User: The target is the bacterial ribosome-associated translation inhibitor RaiA.

Target sequence: MIEAITITGIKYDLDDTTKKYVTKKIGRLDRYLPKHARKSVTADVRLKEVNKDHGNKYEAEVVLTVPGGVVEASDSTVNMLAAVDIVEMKLMTQLRKYKQATMPHVGSRGVLSRFKRSYARES

Starting nanobody, numbered sequentially along the chain: QVQLVESGGGLVQAGGSLRLSCAASGFTISSYNMGWYRQAPGKEREFVAAIGWLSGSTYYADSVKGRFTISRDNAKNTVYLQMNSLKPEDTAVYYCAVGDGVTLTNPAFVDYWGQGTQVTVSS

Folding the sequences together gives this model.
Amino acid sequence: MIEAITITGIKYDLDDTTKKYVTKKIGRLDRYLPKHARKSVTADVRLKEVNKDHGNKYEAEVVLTVPGGVVEASDSTVNMLAAVDIVEMKLMTQLRKYKQATMPHVGSRGVLSRFKRSYARES
Amino acid sequence: QVQLVESGGGLVQAGGSLRLSCAASGFTISSYNMGWYRQAPGKEREFVAAIGWLSGSTYYADSVKGRFTISRDNAKNTVYLQMNSLKPEDTAVYYCAVGDGVTLTNPAFVDYWGQGTQVTVSS
Repeated sequence: MIEAITITGIKYDLDDTTKKYVTKKIGRLDRYLPKHARKSVTADVRLKEVNKDHGNKYEAEVVLTVPGGVVEASDSTVNMLAAVDIVEMKLMTQLRKYKQATMPHVGSRGVLSRFKRSYARES
Repeated sequence: QVQLVESGGGLVQAGGSLRLSCAASGFTISSYNMGWYRQAPGKEREFVAAIGWLSGSTYYADSVKGRFTISRDNAKNTVYLQMNSLKPEDTAVYYCAVGDGVTLTNPAFVDYWGQGTQVTVSS
């Protein structure tokens, strides 16, 4: 469990139910880290109310500080807990990428080629 | 199309300063990690500097720490590398880099490379 978690509401009234949900959901992300990173990982969680002009009201931003860098994600939905769920899934994917790249047999396959291909084909 | 165009390279005397620019098109840098790498003749491409897209956290290779500064201007869709106290050892082709999710302190996290700009530091 990530122990160093800071949760901030920005123009958003942060209640205990939401704090417990975020702590549980984000706090378990250390299981996707290599063992040496699990004790040093920290999380900065920002929960924001966003104007309704775009159909989304609530935004979750999460920055995980890990050895050698950060892993960051954000998303917004009409439901704050759903936004947290989406961000947690994004972070899980990114943490798997981090773990793979920081292991002694660092795989060079896939990640670079997939994103290069995606950028080139978008146009 | 996705495009990264570096500029600002050139010949400079040791102890001098140079500012590199990386203009991005086909995507917005506000949602992606950006970084700088360099490659001297006969050597592997090495990490120089990186900046996180959400937090703005910066990371530097030990060899440039205190001398180089990475920054970004989201309104101009441009990333900068301010290089001060330049040394002949800084002579290389400098590449702008972009990637998703994890800060670009490892080339495995880079999804797309720029064309490069030559920096030559004379003694």

Reply: Every structure and every gain, loss or tie described here is computed rather than measured.

User: The first variant combines Y59→L and G101→H. Binder Y59, in CDR2, rests against target G69, while binder G101, in CDR3, grazes target V70, V71, E72 and Q94. Explain what the pair does to predicted binding.

Reply: It impairs predicted binding, so the starting design remains the parent sequence. The variant has no reliable placement on the target, and neither change can be blamed individually.

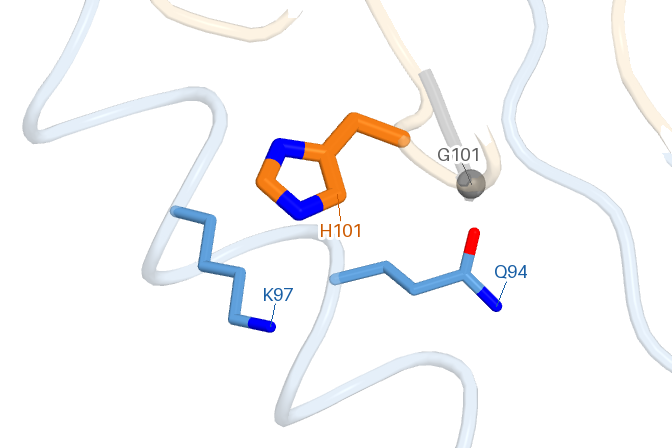
G101→H is shown near target Q94 and K97, with the old side chain gray, the new one orange and target residues blue. The close-ups each come from a single predicted structure, whose polar contacts are dashed; the description keeps to bonds found in a majority of the models.

User: Binder S55, in CDR2, hydrogen-bonds to target E72 through both backbone and side chain. Is it correct to say that S55→A, with G101→L at that lightly touching glycine, outperforms the parent sequence?

Reply: No, it is predicted to underperform by a wide margin. Its contacts are uncertain. Losing the serine hydroxyl, crowding the glycine site, or both could be responsible.

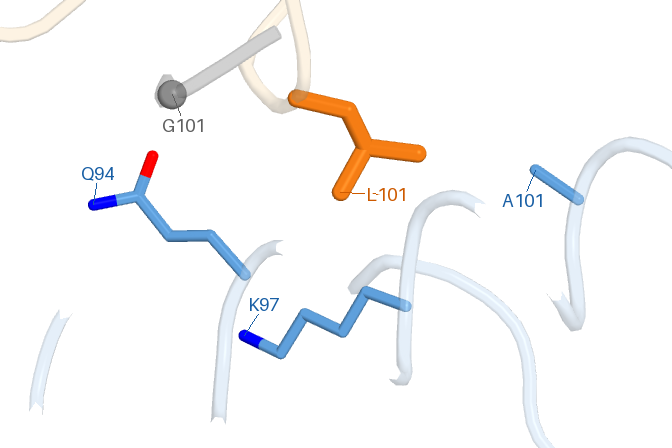
G101→L is shown with target Q94, K97 and A101.

User: Binder Y32, in CDR1, has no lasting target contact, and binder D111, in CDR3, brushes target K97, F115 and K116. What do Y32→V and D111→R together do to predicted affinity?

Reply: They reduce it, and no dependable complex emerges. Reversing a negative charge near target lysines may cause repulsion, though the valine could also contribute.

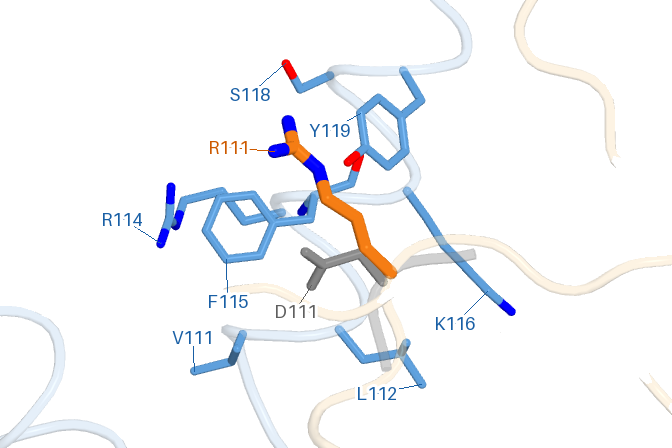
D111→R is laid onto the earlier design's pose, near target residues including R114, F115, K116 and Y119.

User: Binder G52, in CDR2, only just reaches target E72. Compare G52→L with the parent sequence: which is expected to bind more tightly?

Reply: The parent sequence, by far. The variant's position is unresolved, but a branched hydrocarbon probably fits poorly in the space beside the target's charged glutamate.

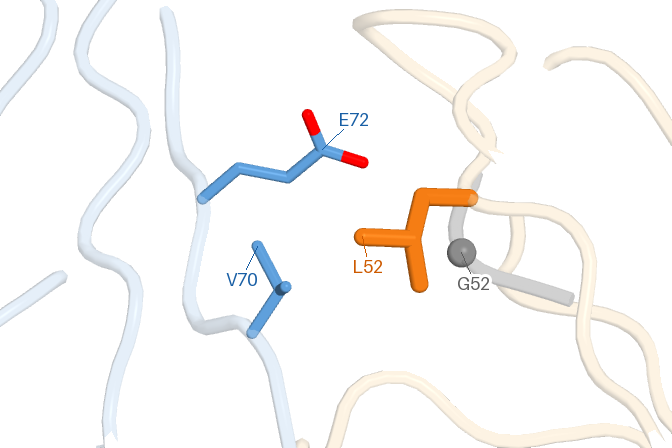
G52→L is shown with target V70 and E72.

User: Binder V110, in CDR3, makes no consistent contact with the target. Does V110→L leave predicted affinity intact?

Reply: No, predicted affinity drops sharply. There is no trustworthy pose, and the contacts do not explain why one extra carbon costs so much.

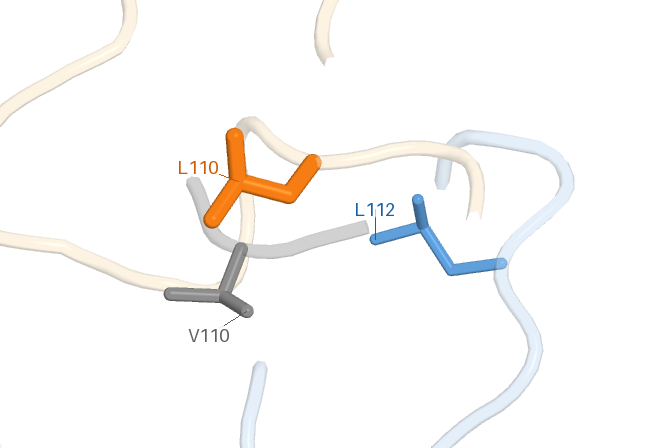
V110→L is shown with target L112.

User: Binder W53, in CDR2, lies against target A73. If we swap in W53→V, does the modelled binder hold on any differently?

Reply: Not really; its predicted hold is about the same, and tryptophan stays. The binder repositions, with its V53 backbone and S57 hydrogen-bonding to target E72, its V2 meeting target F115 and its Y59 meeting target V70. Meanwhile, binder S55 loses its bonds to target E72, and binder V102 leaves target Q94. These gains and losses may cancel.

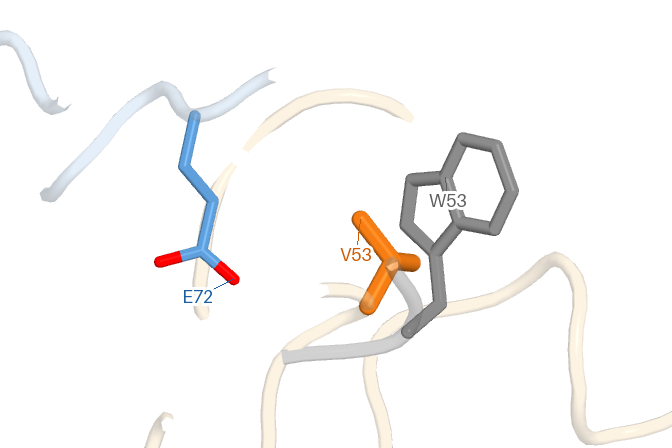
W53→V is shown with target E72, the old binder laid onto the new pose.

User: Binder T103, in CDR3, hydrogen-bonds to the backbone of target V70 with both its own backbone and its hydroxyl. Explain what T103→G does to computed binding.

Reply: It severely impairs computed binding and leaves the docking uncertain. Glycine removes the hydroxyl and makes the chain more flexible, which may undermine the pairing with this target strand.

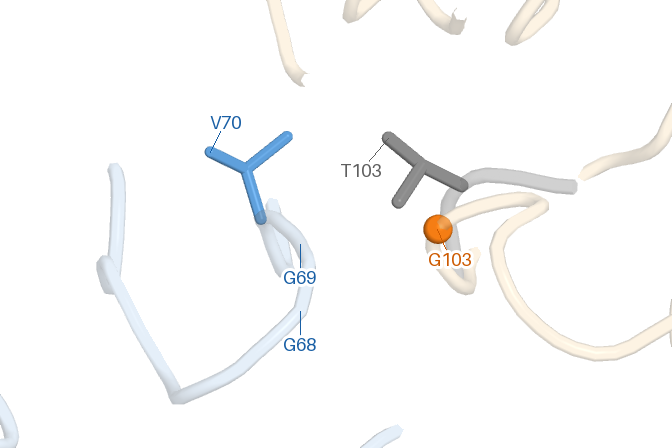
T103→G is shown with target G68, G69 and V70.

User: T103→E puts a longer polar side chain in place of that same partner of target V70. Would it be correct to say this variant outperforms the parent sequence?

Reply: No, it is predicted to fall far short, again without a settled pose. Glutamate's carboxylate cannot donate a hydrogen bond as a hydroxyl can. Both replacements also lose threonine's branching, which probably helps keep the backbone extended.

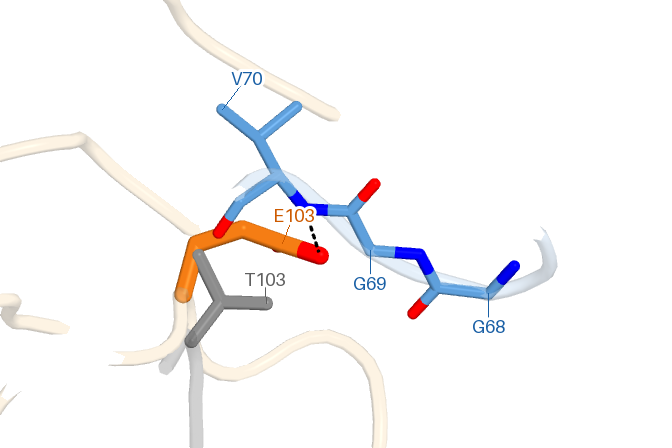
T103→E is shown with target G68, G69 and V70.

User: What does G101→K alone do to predicted affinity, given that the glycine skims target V70 through E72 and Q94?

Reply: It reduces it, and the new contacts cannot be assigned with confidence. Alongside the histidine and leucine variants, this isolated change suggests that the loop needs glycine's small size or backbone freedom.

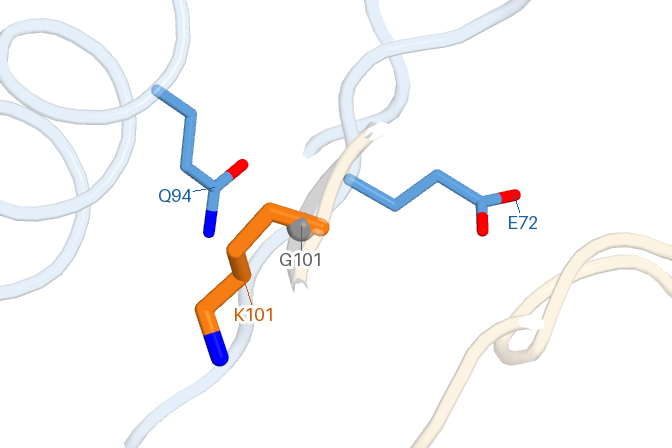
G101→K is laid onto the earlier design's pose, beside target E72 and Q94.

User: S55→R replaces the serine that hydrogen-bonds to target E72. Which is predicted to bind more tightly, this variant or the parent sequence?

Reply: The variant, by a large margin, and it becomes the parent sequence. In an adjusted pose, binder R55 keeps the backbone bond to target E72, forms salt bridges with target D44 and E61, and lies against target R46 and V63. Reaching those acidic strand residues with a long, positive side chain probably outweighs the repulsion from nearby target R46.

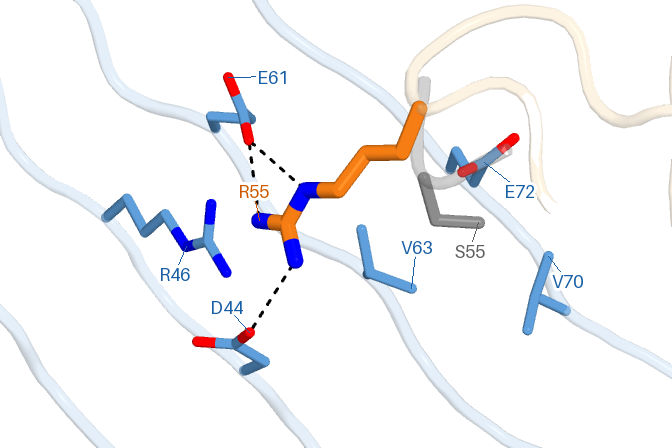
S55→R is shown with target D44, R46, E61, V63, V70 and E72.

User: Binder G52 has only glancing contact with target E72, as binder A108 in CDR3 now has with target A101. Do G52→S and A108→S together leave predicted affinity as it is?

Reply: No, predicted affinity increases, and both changes carry forward. Binder S52 hydrogen-bonds to target E72 and binder W53 gains contact with target A73, while binder S108 still just grazes target A101. A hydroxyl small enough to fit where leucine apparently cannot is a plausible explanation, but the pair shares the credit.

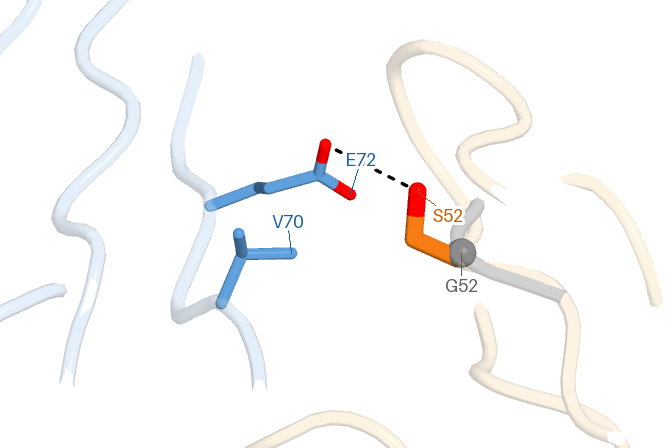
G52→S is shown with target V70 and E72, the old binder laid onto the new pose.

User: Binder V110 still lacks a stable target contact. If we swap V110→L into this parent sequence, does the modelled hold differ?

Reply: Yes, the binder loses much of its predicted hold. Leucine finds no steady partner either, but the binder moves. Its Y59 gains contact with target V70 and its T105 pairs backbones with target G68. However, its W53 loses target A73 and the bond to target E72's backbone, and its T103 loses backbone pairing with target V70. The harm may be indirect, through the shape of CDR3.

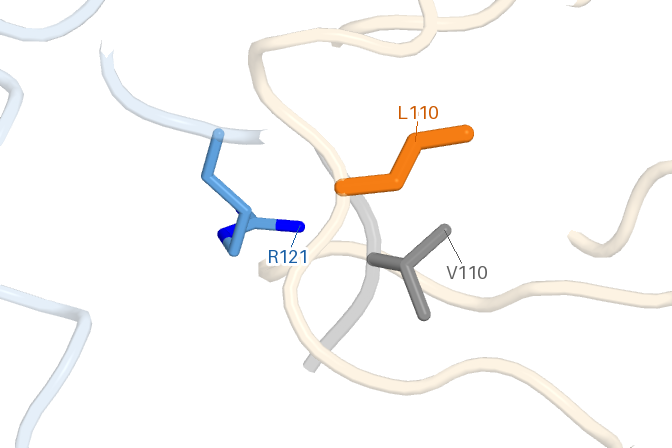
V110→L is shown with target R121.

User: Binder Y32 likewise has no regular partner on the target. Explain what Y32→K does to predicted binding.

Reply: It enhances predicted binding and joins the parent sequence. The lysine makes no persistent contact itself, but the pose changes and the backbone of binder D100 gains a hydrogen bond to target K97. The benefit may come from that repositioning; direct contacts do not account for it.

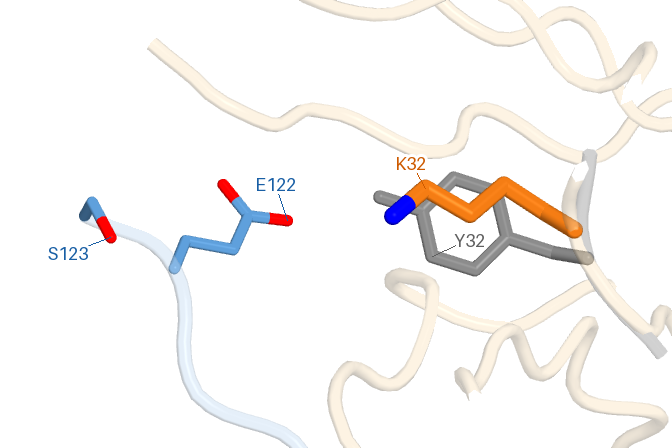
Y32→K is shown with target E122 and S123.

User: Binder R55 forms salt bridges with target D44 and E61, touches target R46 and V63, and bonds through its backbone to target E72. Is it fair to say that R55→G outperforms the parent sequence?

Reply: No, it is predicted to do far worse. Glycine scarcely reaches target E72. As the binder shifts, its N33 and G101 bond to that glutamate and its L54 meets target V63, but its S52, W53 and D100 lose hydrogen bonds. This supports the idea that arginine's reach and charge anchor CDR2.

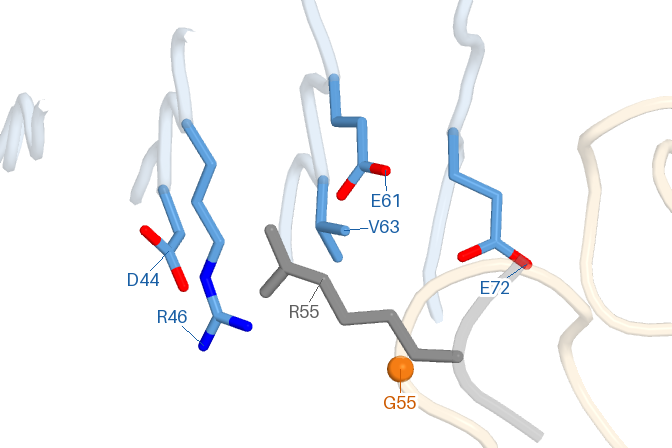
R55→G is shown with target D44, R46, E61, V63 and E72.

User: Binder F109, in CDR3, sits against the target helix at Y98, A101 and T102. What does F109→Y do to computed affinity?

Reply: It leaves it about the same, so phenylalanine stays. Tyrosine touches the same residues, suggesting that the shared aromatic ring does the work and the hydroxyl adds little.

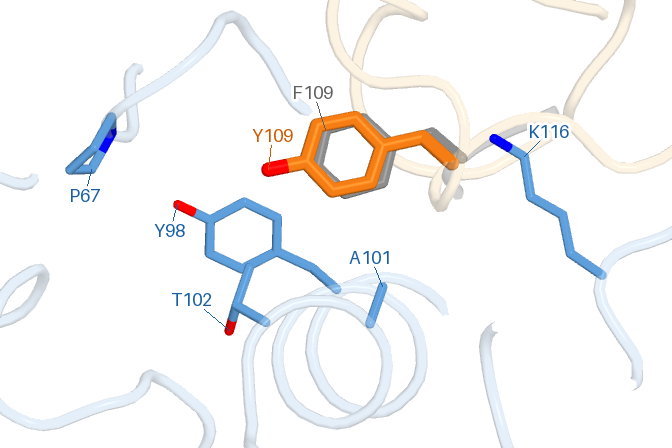
F109→Y is shown with target P67, Y98, A101, T102 and K116.

User: Binder W53 now lies over target E72 and A73, bonding its backbone to that glutamate and its ring nitrogen to the glutamate's backbone. Between W53→E and the parent sequence, which is expected to bind more tightly?

Reply: The parent sequence is. Binder E53 keeps its own backbone bond but brings negative charge beside target E72. In the altered pose, binder S52, R55 and D100 lose hydrogen bonds, while binder N33 and G101 bond to target E72 and binder L54 reaches target A73. Since valine is tolerated in the starting design, repulsion may matter more than losing the ring.

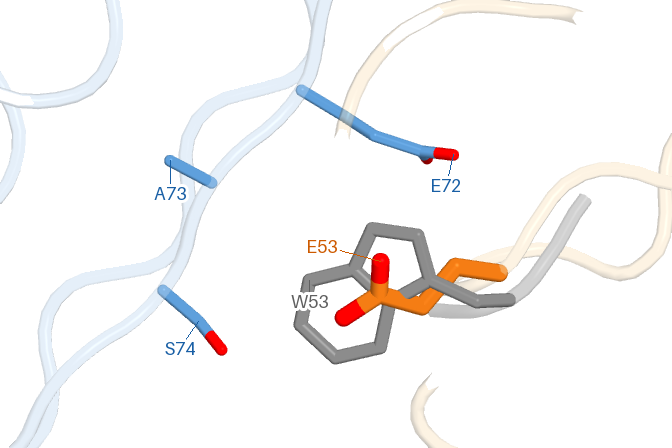
W53→E is shown with target E72, A73 and S74.

User: Binder S57, in CDR2, brushes target E72, and binder G101 lightly touches target V70, V71 and Q94. Does S57→Q with G101→T leave predicted affinity intact?

Reply: No, predicted affinity drops. Binder Q57 grazes target V70, and binder T101 presses against target Q94 and K97. The pose moves, and that lysine loses its hydrogen bond with binder D100 and its salt bridge with binder D111. Threonine may displace those partners, although the glutamine's share is unknown.

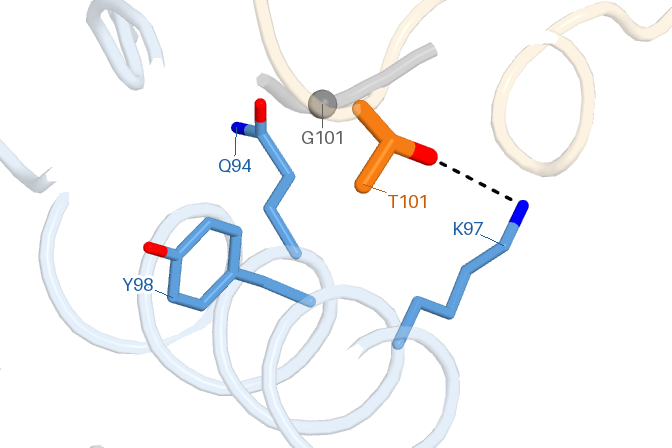
G101→T is shown with target Q94, K97 and Y98.

User: Binder S52 hydrogen-bonds to target E72, while binder P107, in CDR3, has no sustained contact. If we swap in S52→W and P107→T, does the modelled binder hold on differently?

Reply: Yes, its predicted hold is far weaker. Binder W52 covers target G69, V70 and E72 and bonds to that valine's backbone, while binder T107 finds no stable partner. The shifted binder adds a bond from its T103 to target G68 and contact from its F109 to target K97, but its W53 and R55 lose bonds to target E72 and its Y59 leaves target G69. Bulk at position 52 may dislodge CDR2, though losing the rigid proline could matter too.

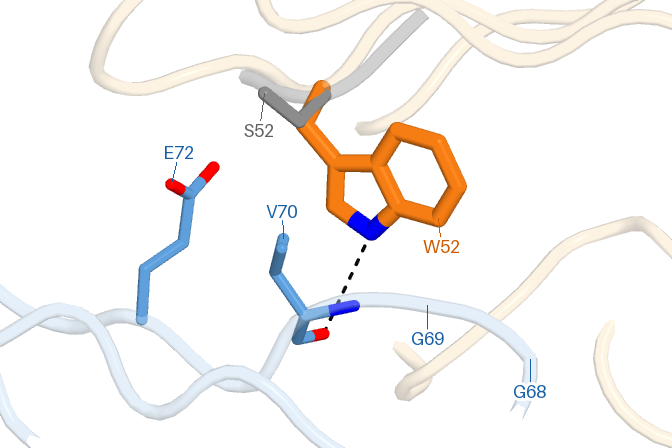
S52→W is shown with target G68, G69, V70 and E72.

User: Which design comes out best, and what does this target want from a binder?

Reply: The best carries Y32→K, G52→S, S55→R and A108→S. It has a confidently modelled interface and is predicted to bind far better than the start.

Final sequence: QVQLVESGGGLVQAGGSLRLSCAASGFTISSKNMGWYRQAPGKEREFVAAISWLRGSTYYADSVKGRFTISRDNAKNTVYLQMNSLKPEDTAVYYCAVGDGVTLTNPSFVDYWGQGTQVTVSS

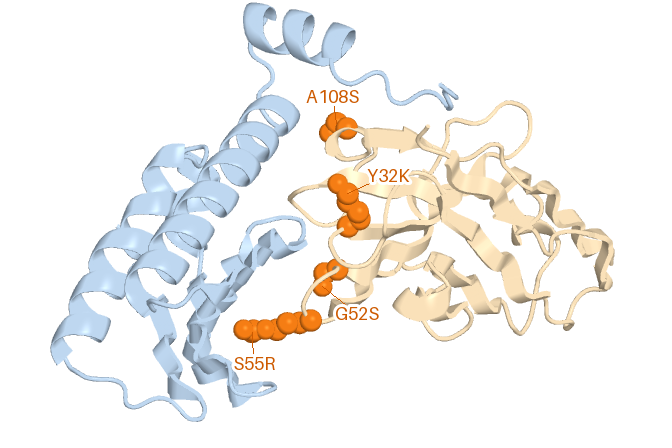
The whole final complex is shown with the target pale blue, the binder pale orange and side chains that differ from the start as orange spheres.

In CDR2, the predictions favor arginine at 55, reaching target D44 and E61, and a small residue at 52, where serine joins the backbones of binder residues 53 to 55 in bonding to target E72. Position 53 appears to suit an uncharged, hydrophobic side chain.

In CDR3, they favor threonine at 103 to pair with target V70, glycine at 101, and phenylalanine or tyrosine at 109 against the target helix. Binder V102 adds hydrophobic contact with target V71 and Y98, and binder D100 and D111 engage target K97, though none of these is varied alone. Lysine at 32 and valine at 110 are preferred despite having no steady target contact.

The predictions argue against bulk at binder positions 52 and 101, negative charge at 53, glycine at 55, glycine or glutamate at 103, and leucine at 110. New contacts seem a poor trade when they cost the existing bonds to target V70, E72 and K97.